Side-chain swaps in a minibinder against a viral thiol oxidase

The target is a thiol oxidase from a viral metagenome, or possibly one domain of that protein.

Target sequence: MSPSQWGPPTWIFIHTLVAKIKDDQFPAIGQQVISHIIQICMFLPCPECSIHAKQFWTNVNTKNIQSKQDLINLIFVFHNSINKRRGVRPFKYVDLQYYDTLNLIETFNNFARNFNTNGNMKLLTESFHRGRLLQTLRVWLMSNLSKFNL

Starting sequence of the 74-residue minibinder: MSDKERQKERAKEIFRMILRLFPARNEEQKRRKEELYKEHRRIVDEIDKEDEEIYLEVLAFFEESMLDVLQEPR

The site combines a helical surface, bearing the target's F56, D70, N73, L74, F76, V77, N80 and Y93, with loops around N61 and K92. The binder meets it with its second and third helices and adjoining loops. All structures and binding effects described here are computed, not measured. Each mutant is built on, and compared with, the best design so far, called the reference. Swaps always refer to binder positions.

The first mutant carries P73K, replacing a loop proline that has no steady target contact. Relative to the reference, it is predicted to be a roughly equivalent binder. The lysine finds no lasting partner either, and although the binder's E63 loses its salt bridge to the target's K84, the reference stands unchanged.

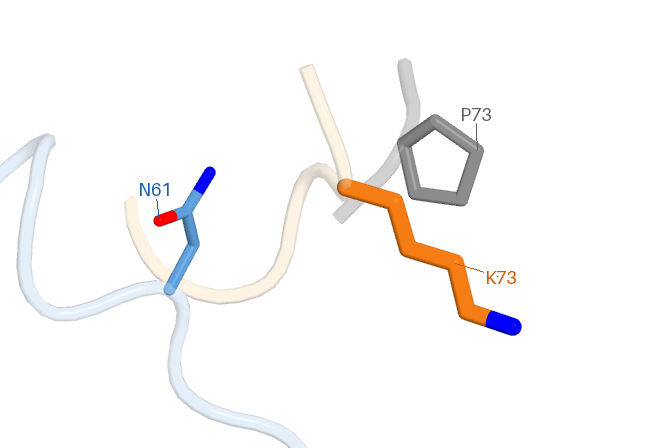
P73K near the target's N61, with the old side chain in gray, the new one in orange and target residues in blue. Dashes in these pictures mark polar contacts in a single prediction; a bond that most other predictions lack is treated as absent in the text.

R41E and M66Q come next, both helical: the arginine rests against the target's Y93, the methionine against its N73 and V77. The predicted binding outlook is strongly negative. No reliable pose emerges, and either the charge reversal or the added polarity beside a valine could be responsible.

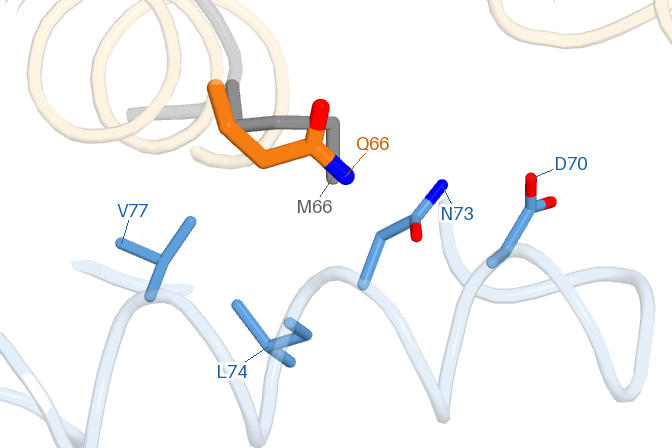
M66Q with the target's D70, N73, L74 and V77.

Another mutant pairs D45E with E63K. D45 touches the target's V94, while E63 contacts its V77, hydrogen-bonds to N80 and forms the K84 salt bridge. By the model's reckoning, this variant binds far more weakly than the reference. E45 only grazes the target, and K63 keeps just the V77 contact. Repulsion from the target's K84 may contribute, though the swaps cannot be separated.

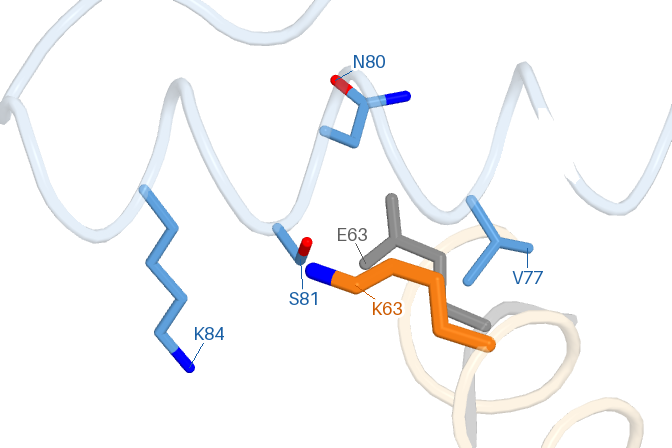
E63K with the target's V77, N80, S81 and K84.

A24E alters a loop residue whose backbone hydrogen-bonds to the target's Q66, and L59F a third-helix leucine lying against the target's F76. Together they are predicted to make a much poorer binder. The model cannot place it with confidence; the larger ring may crowd the interface, or the loop may not accept a charge.

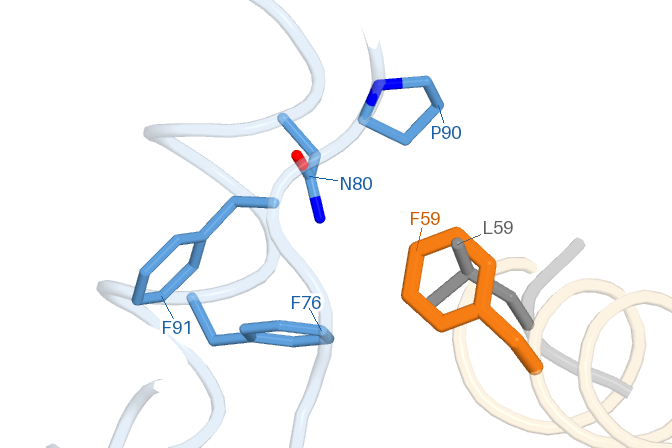
L59F with the target's F76, N80, P90 and F91.

R41H and D48K both lie on the second helix, where R41 meets the target's Y93 and D48 forms a salt bridge with its K92. The computed outlook for binding is markedly unfavorable. H41 touches and hydrogen-bonds to Y93, while K48 turns to the target's V94. Replacing an attraction to K92 with a like charge is one plausible cost.

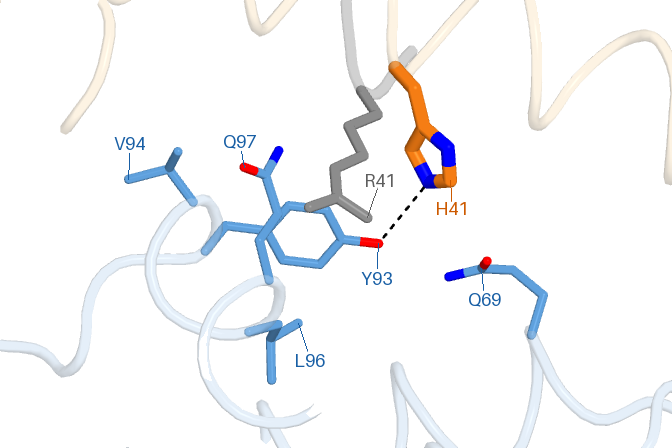
R41H with the target's Q69, Y93, V94, L96 and Q97.

A24S changes only the loop alanine whose backbone bonds to the target's Q66. The model rates this variant a stronger binder, and it becomes the reference. Serine keeps the same bond and adds no contact, so the interface does not explain the gain.

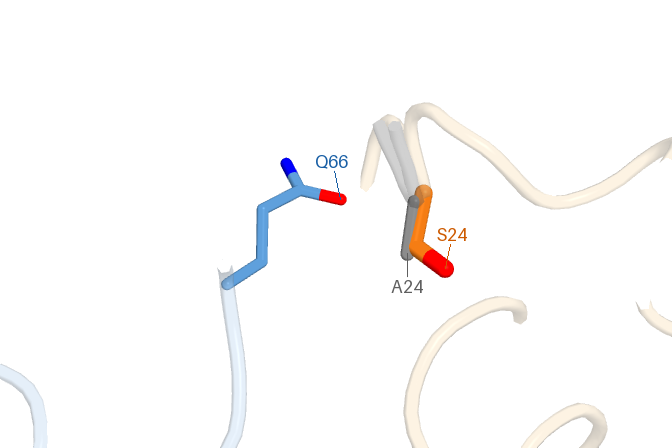
A24S with the target's Q66.

H40F replaces a second-helix histidine with no steady target contact, and L67G a third-helix leucine nestled against the target's F56 and V77. Relative to the reference, the pair is expected to bind far more poorly. Neither new residue holds a contact, although the binder's V44 reaches the target's Y93. Glycine removes a hydrophobic side chain and tends to destabilize helices, making it the likelier cause.

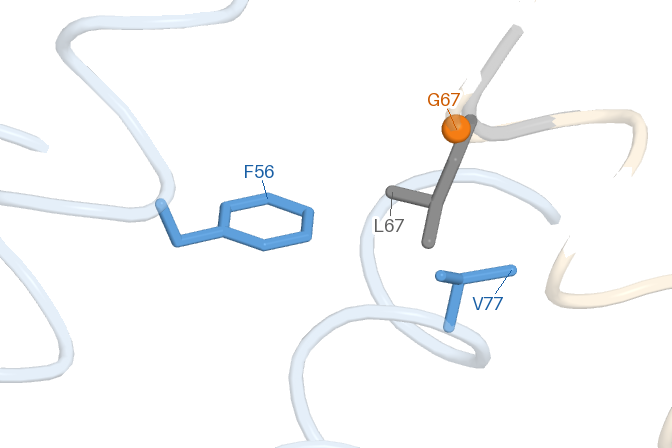
L67G with the target's F56 and V77.

M66E alone replaces the methionine that lies against the target's N73 and V77. Its predicted binding outlook is sharply negative, with no dependable pose. A carboxylate is probably costly to bury in this partly hydrophobic spot, near the target's acidic D70.

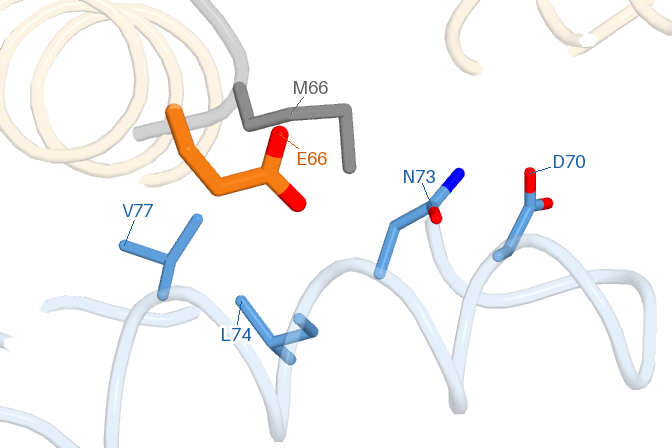
M66E with the target's D70, N73, L74 and V77.

L70F is combined with R74M. The third-helix leucine touches the target's N64 and L74 and shares a backbone hydrogen bond with its N61; the terminal arginine also touches N64. By the model's reckoning, this variant is a weaker binder. Yet F70 keeps those contacts, adds the target's I65 and D70 and gains a backbone bond to N64, while M74 also reaches K63. The broader contact leaves the decline unexplained.

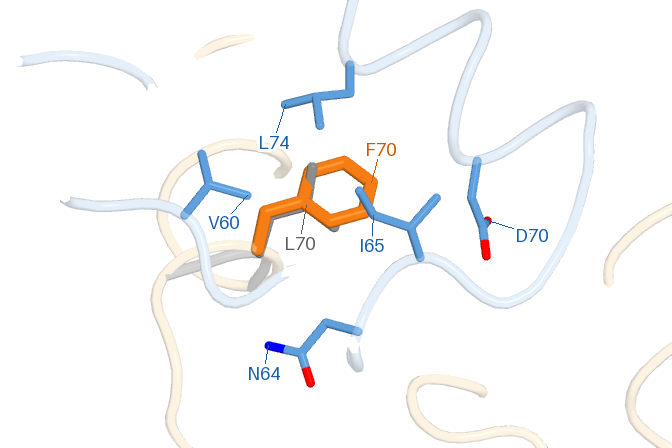
L70F with the target's V60, N64, I65, D70 and L74.

R41N and E63M replace the arginine against the target's Y93 and the glutamate beside its V77 and N80. The result is predicted to be a much poorer binder than the reference. With no trustworthy pose, the loss cannot be assigned, though asparagine has much less reach than arginine.

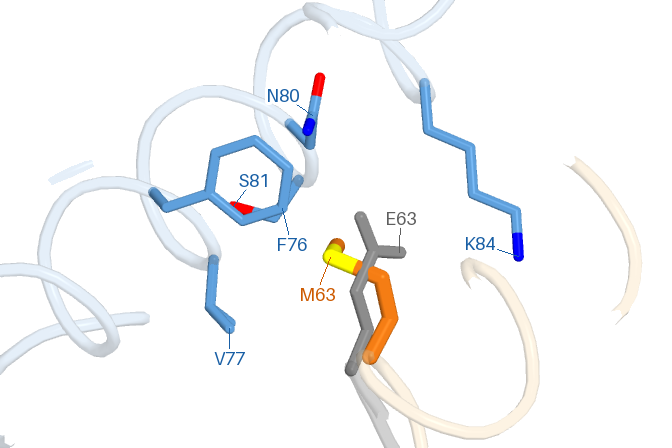
E63M with the target's F76, V77, N80, S81 and K84.

R41H now appears alone, replacing the arginine against the target's Y93. The modelled binding outlook is strongly negative. Histidine still touches Y93, while the binder's E72 loses a backbone bond to the target's N61. Arginine's length or positive charge may be what matters, which would fit the glutamate and asparagine mutants too.

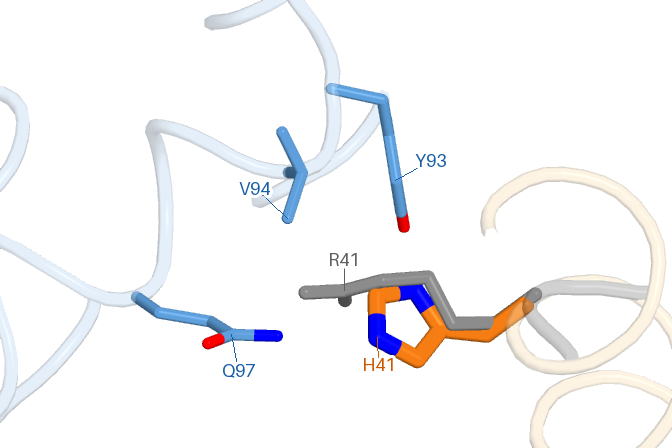
R41H with the target's Y93, V94 and Q97.

M66I puts a branched side chain where methionine spans the target's N73 and V77. The model judges this variant a weaker binder than the reference. Isoleucine retains only V77. Alongside the larger losses in the glutamate and glutamine mutants, this suggests that the position needs both nonpolar character and flexible reach.

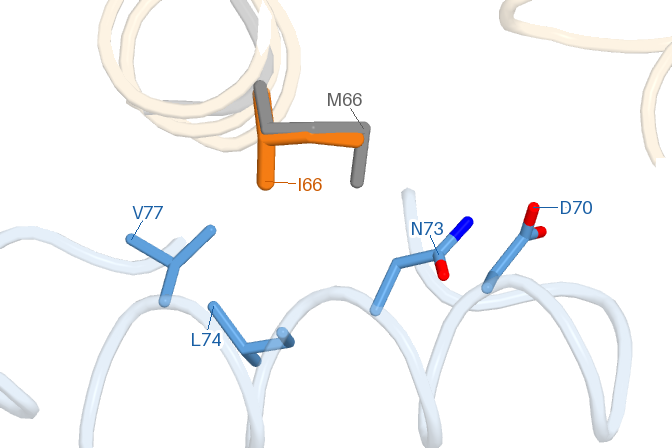
M66I with the target's D70, N73, L74 and V77.

V69L and L70D alter the end of the third helix. V69 bonds through its backbone to the target's N64, and L70 bonds to its N61 while touching N64 and L74. The pair makes a far poorer predicted binder, lacking a settled pose. An aspartate in a leucine's hydrophobic seat is the natural suspect, although it is not isolated.

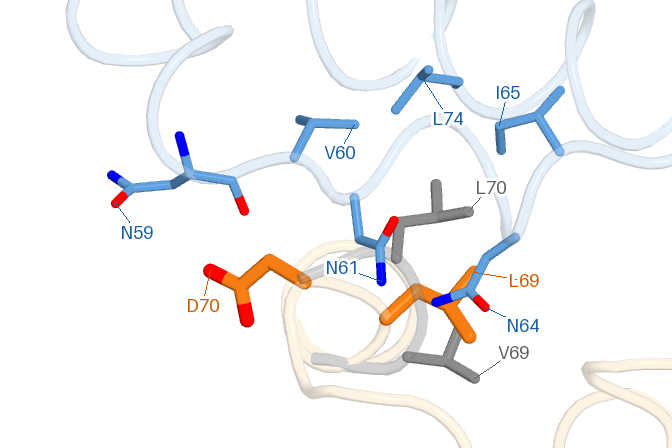
L70D and V69L with the target's N59, V60, N61, N64, I65 and L74.

H40F returns with V69T; the histidine has no steady partner, and the valine's backbone bonds to the target's N64. The predicted binding outlook is positive, and both swaps enter the reference. F40 and the binder's V44 now lie against the target's Y93, while T69 only brushes N64. The binder's M66 gains the target's L74 as L70 loses it. Better nonpolar cover of Y93 may explain the gain, but either swap could contribute.

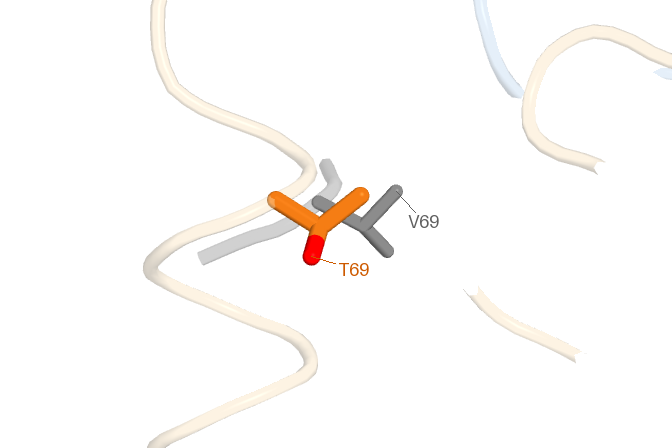
V69T, with no target residue close enough to be drawn.

D48A removes the aspartate paired with the target's K92, and P73R replaces a proline that skims its N61. By the model's reckoning, the variant binds more weakly than the reference. Alanine hardly reaches K92 and arginine has no steady partner. Since lysine at position 73 changed little, the missing salt bridge is the likelier cause.

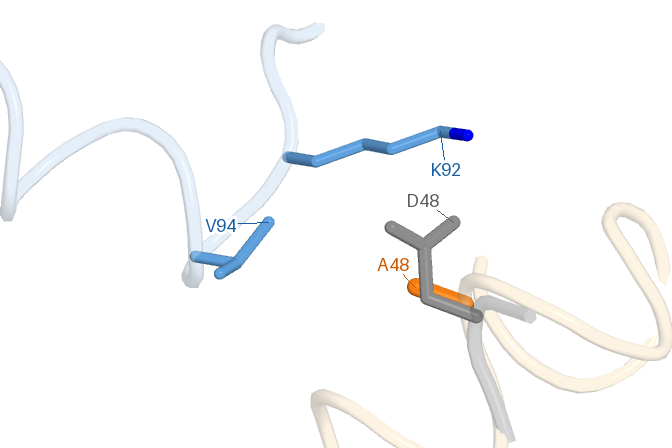
D48A with the target's K92 and V94.

D48S is paired with L70F, replacing the partner of the target's K92 and a leucine that now touches its N64 and I65 and bonds to N61. The mutant is expected to be a much poorer binder. S48 makes only glancing contact, while F70 keeps the leucine's contacts and adds the target's D70. The salt bridge is again absent, though the bulky ring may share the cost.

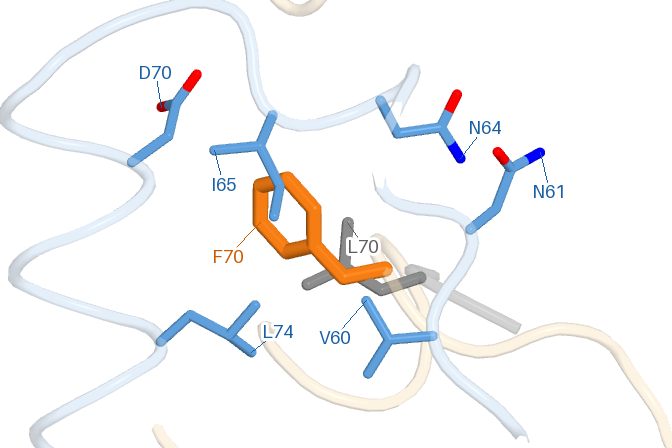
L70F with the target's V60, N61, N64, I65, D70 and L74.

E63I replaces the glutamate that touches the target's V77 and hydrogen-bonds to its N80. The computed binding outlook is negative. Isoleucine rests against both residues but cannot make the hydrogen bond, and in this setting the exchange apparently does not pay.

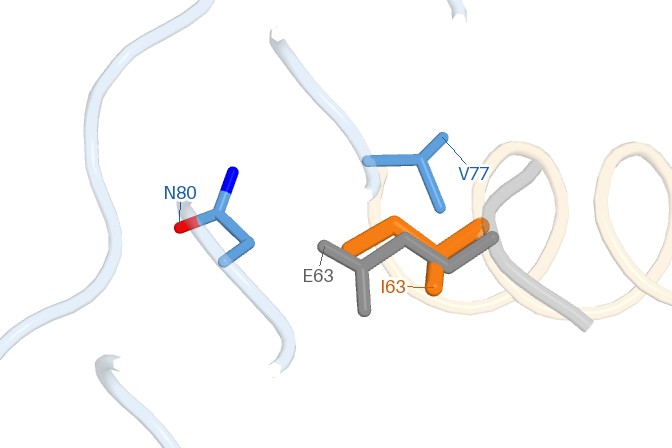
E63I with the target's V77 and N80.

The same swap at E63, beside the target's V77 and N80, is then joined by Q71A, which shortens a loop glutamine grazing the target's N59 and N61. The model rates this variant a stronger binder, and the reference takes both swaps. I63 sits as before, A71 still scarcely touches the target, and the binder's P23 gains the target's N64. Q71A is what separates this mutant from the previous one, but its own contacts do not reveal why it helps.

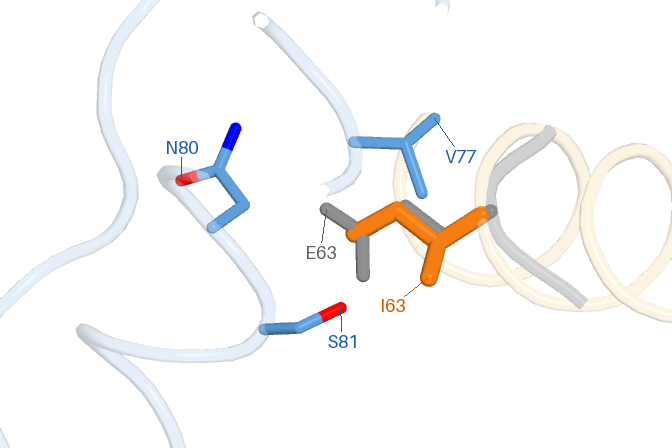
E63I with the target's V77, N80 and S81.

L59D replaces the leucine against the target's F76 and P90, and E72R a loop glutamate that runs along its N59, V60 and N61, bonding backbone to backbone with N59. Relative to the reference, the pair makes a poorer predicted binder. R72 keeps those contacts and adds hydrogen bonds to the target's backbone at T58 and V60, while D59 loses P90. A charge against the F76 ring may outweigh the added bonds.

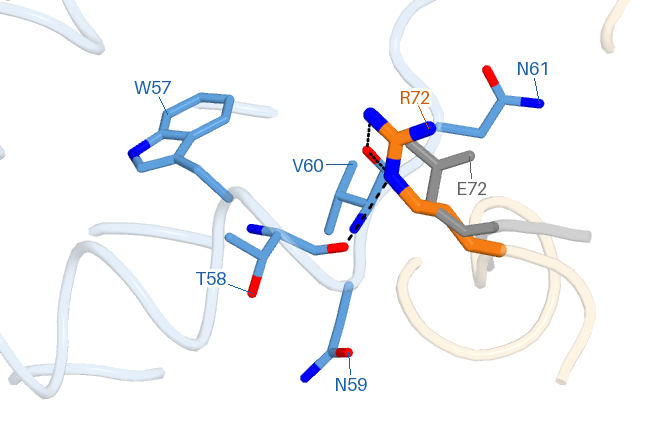
E72R with the target's W57, T58, N59, V60 and N61.

The best design overall carries A24S, H40F, E63I, V69T and Q71A. It is predicted to bind far better than the starting design, with a confidently modelled interface.

Final sequence: MSDKERQKERAKEIFRMILRLFPSRNEEQKRRKEELYKEFRRIVDEIDKEDEEIYLEVLAFFIESMLDTLAEPR

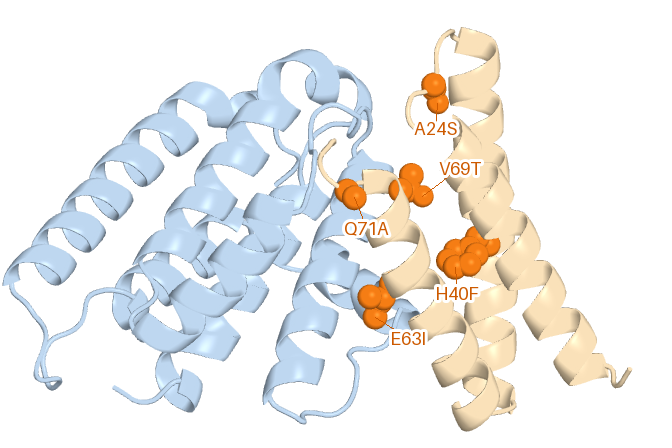
The final complex, with the target in pale blue, the binder in pale orange and side chains that differ from the start as orange spheres.

For this target, the predictions favor a largely nonpolar third helix. The binder's L59, F62, M66, L67 and L70 cover the surface formed by the target's F76, V77, L74, F56 and I65. Position 66 does best with methionine, and leucines are the safest choice at 59, 67 and 70. Isoleucine at 63 is favored only in company with alanine at 71.

On the second helix, the predictions favor arginine at 41 against the target's Y93, with F40 and V44 alongside, and aspartate at 48 facing its K92. The binder's K33 and Y37 engage the target's D70 in both the starting and best designs but are never varied. At the edges, the binder's S24, L70 and E72 make backbone hydrogen bonds to the target's Q66, N61 and N59, respectively.

The predictions argue most directly against histidine at 41 and glutamate or isoleucine at 66. Paired swaps also caution against losing the acid at 48, glycine at 67, and aspartate or phenylalanine at 59 or 70, where neither charge nor extra bulk appears to suit the site.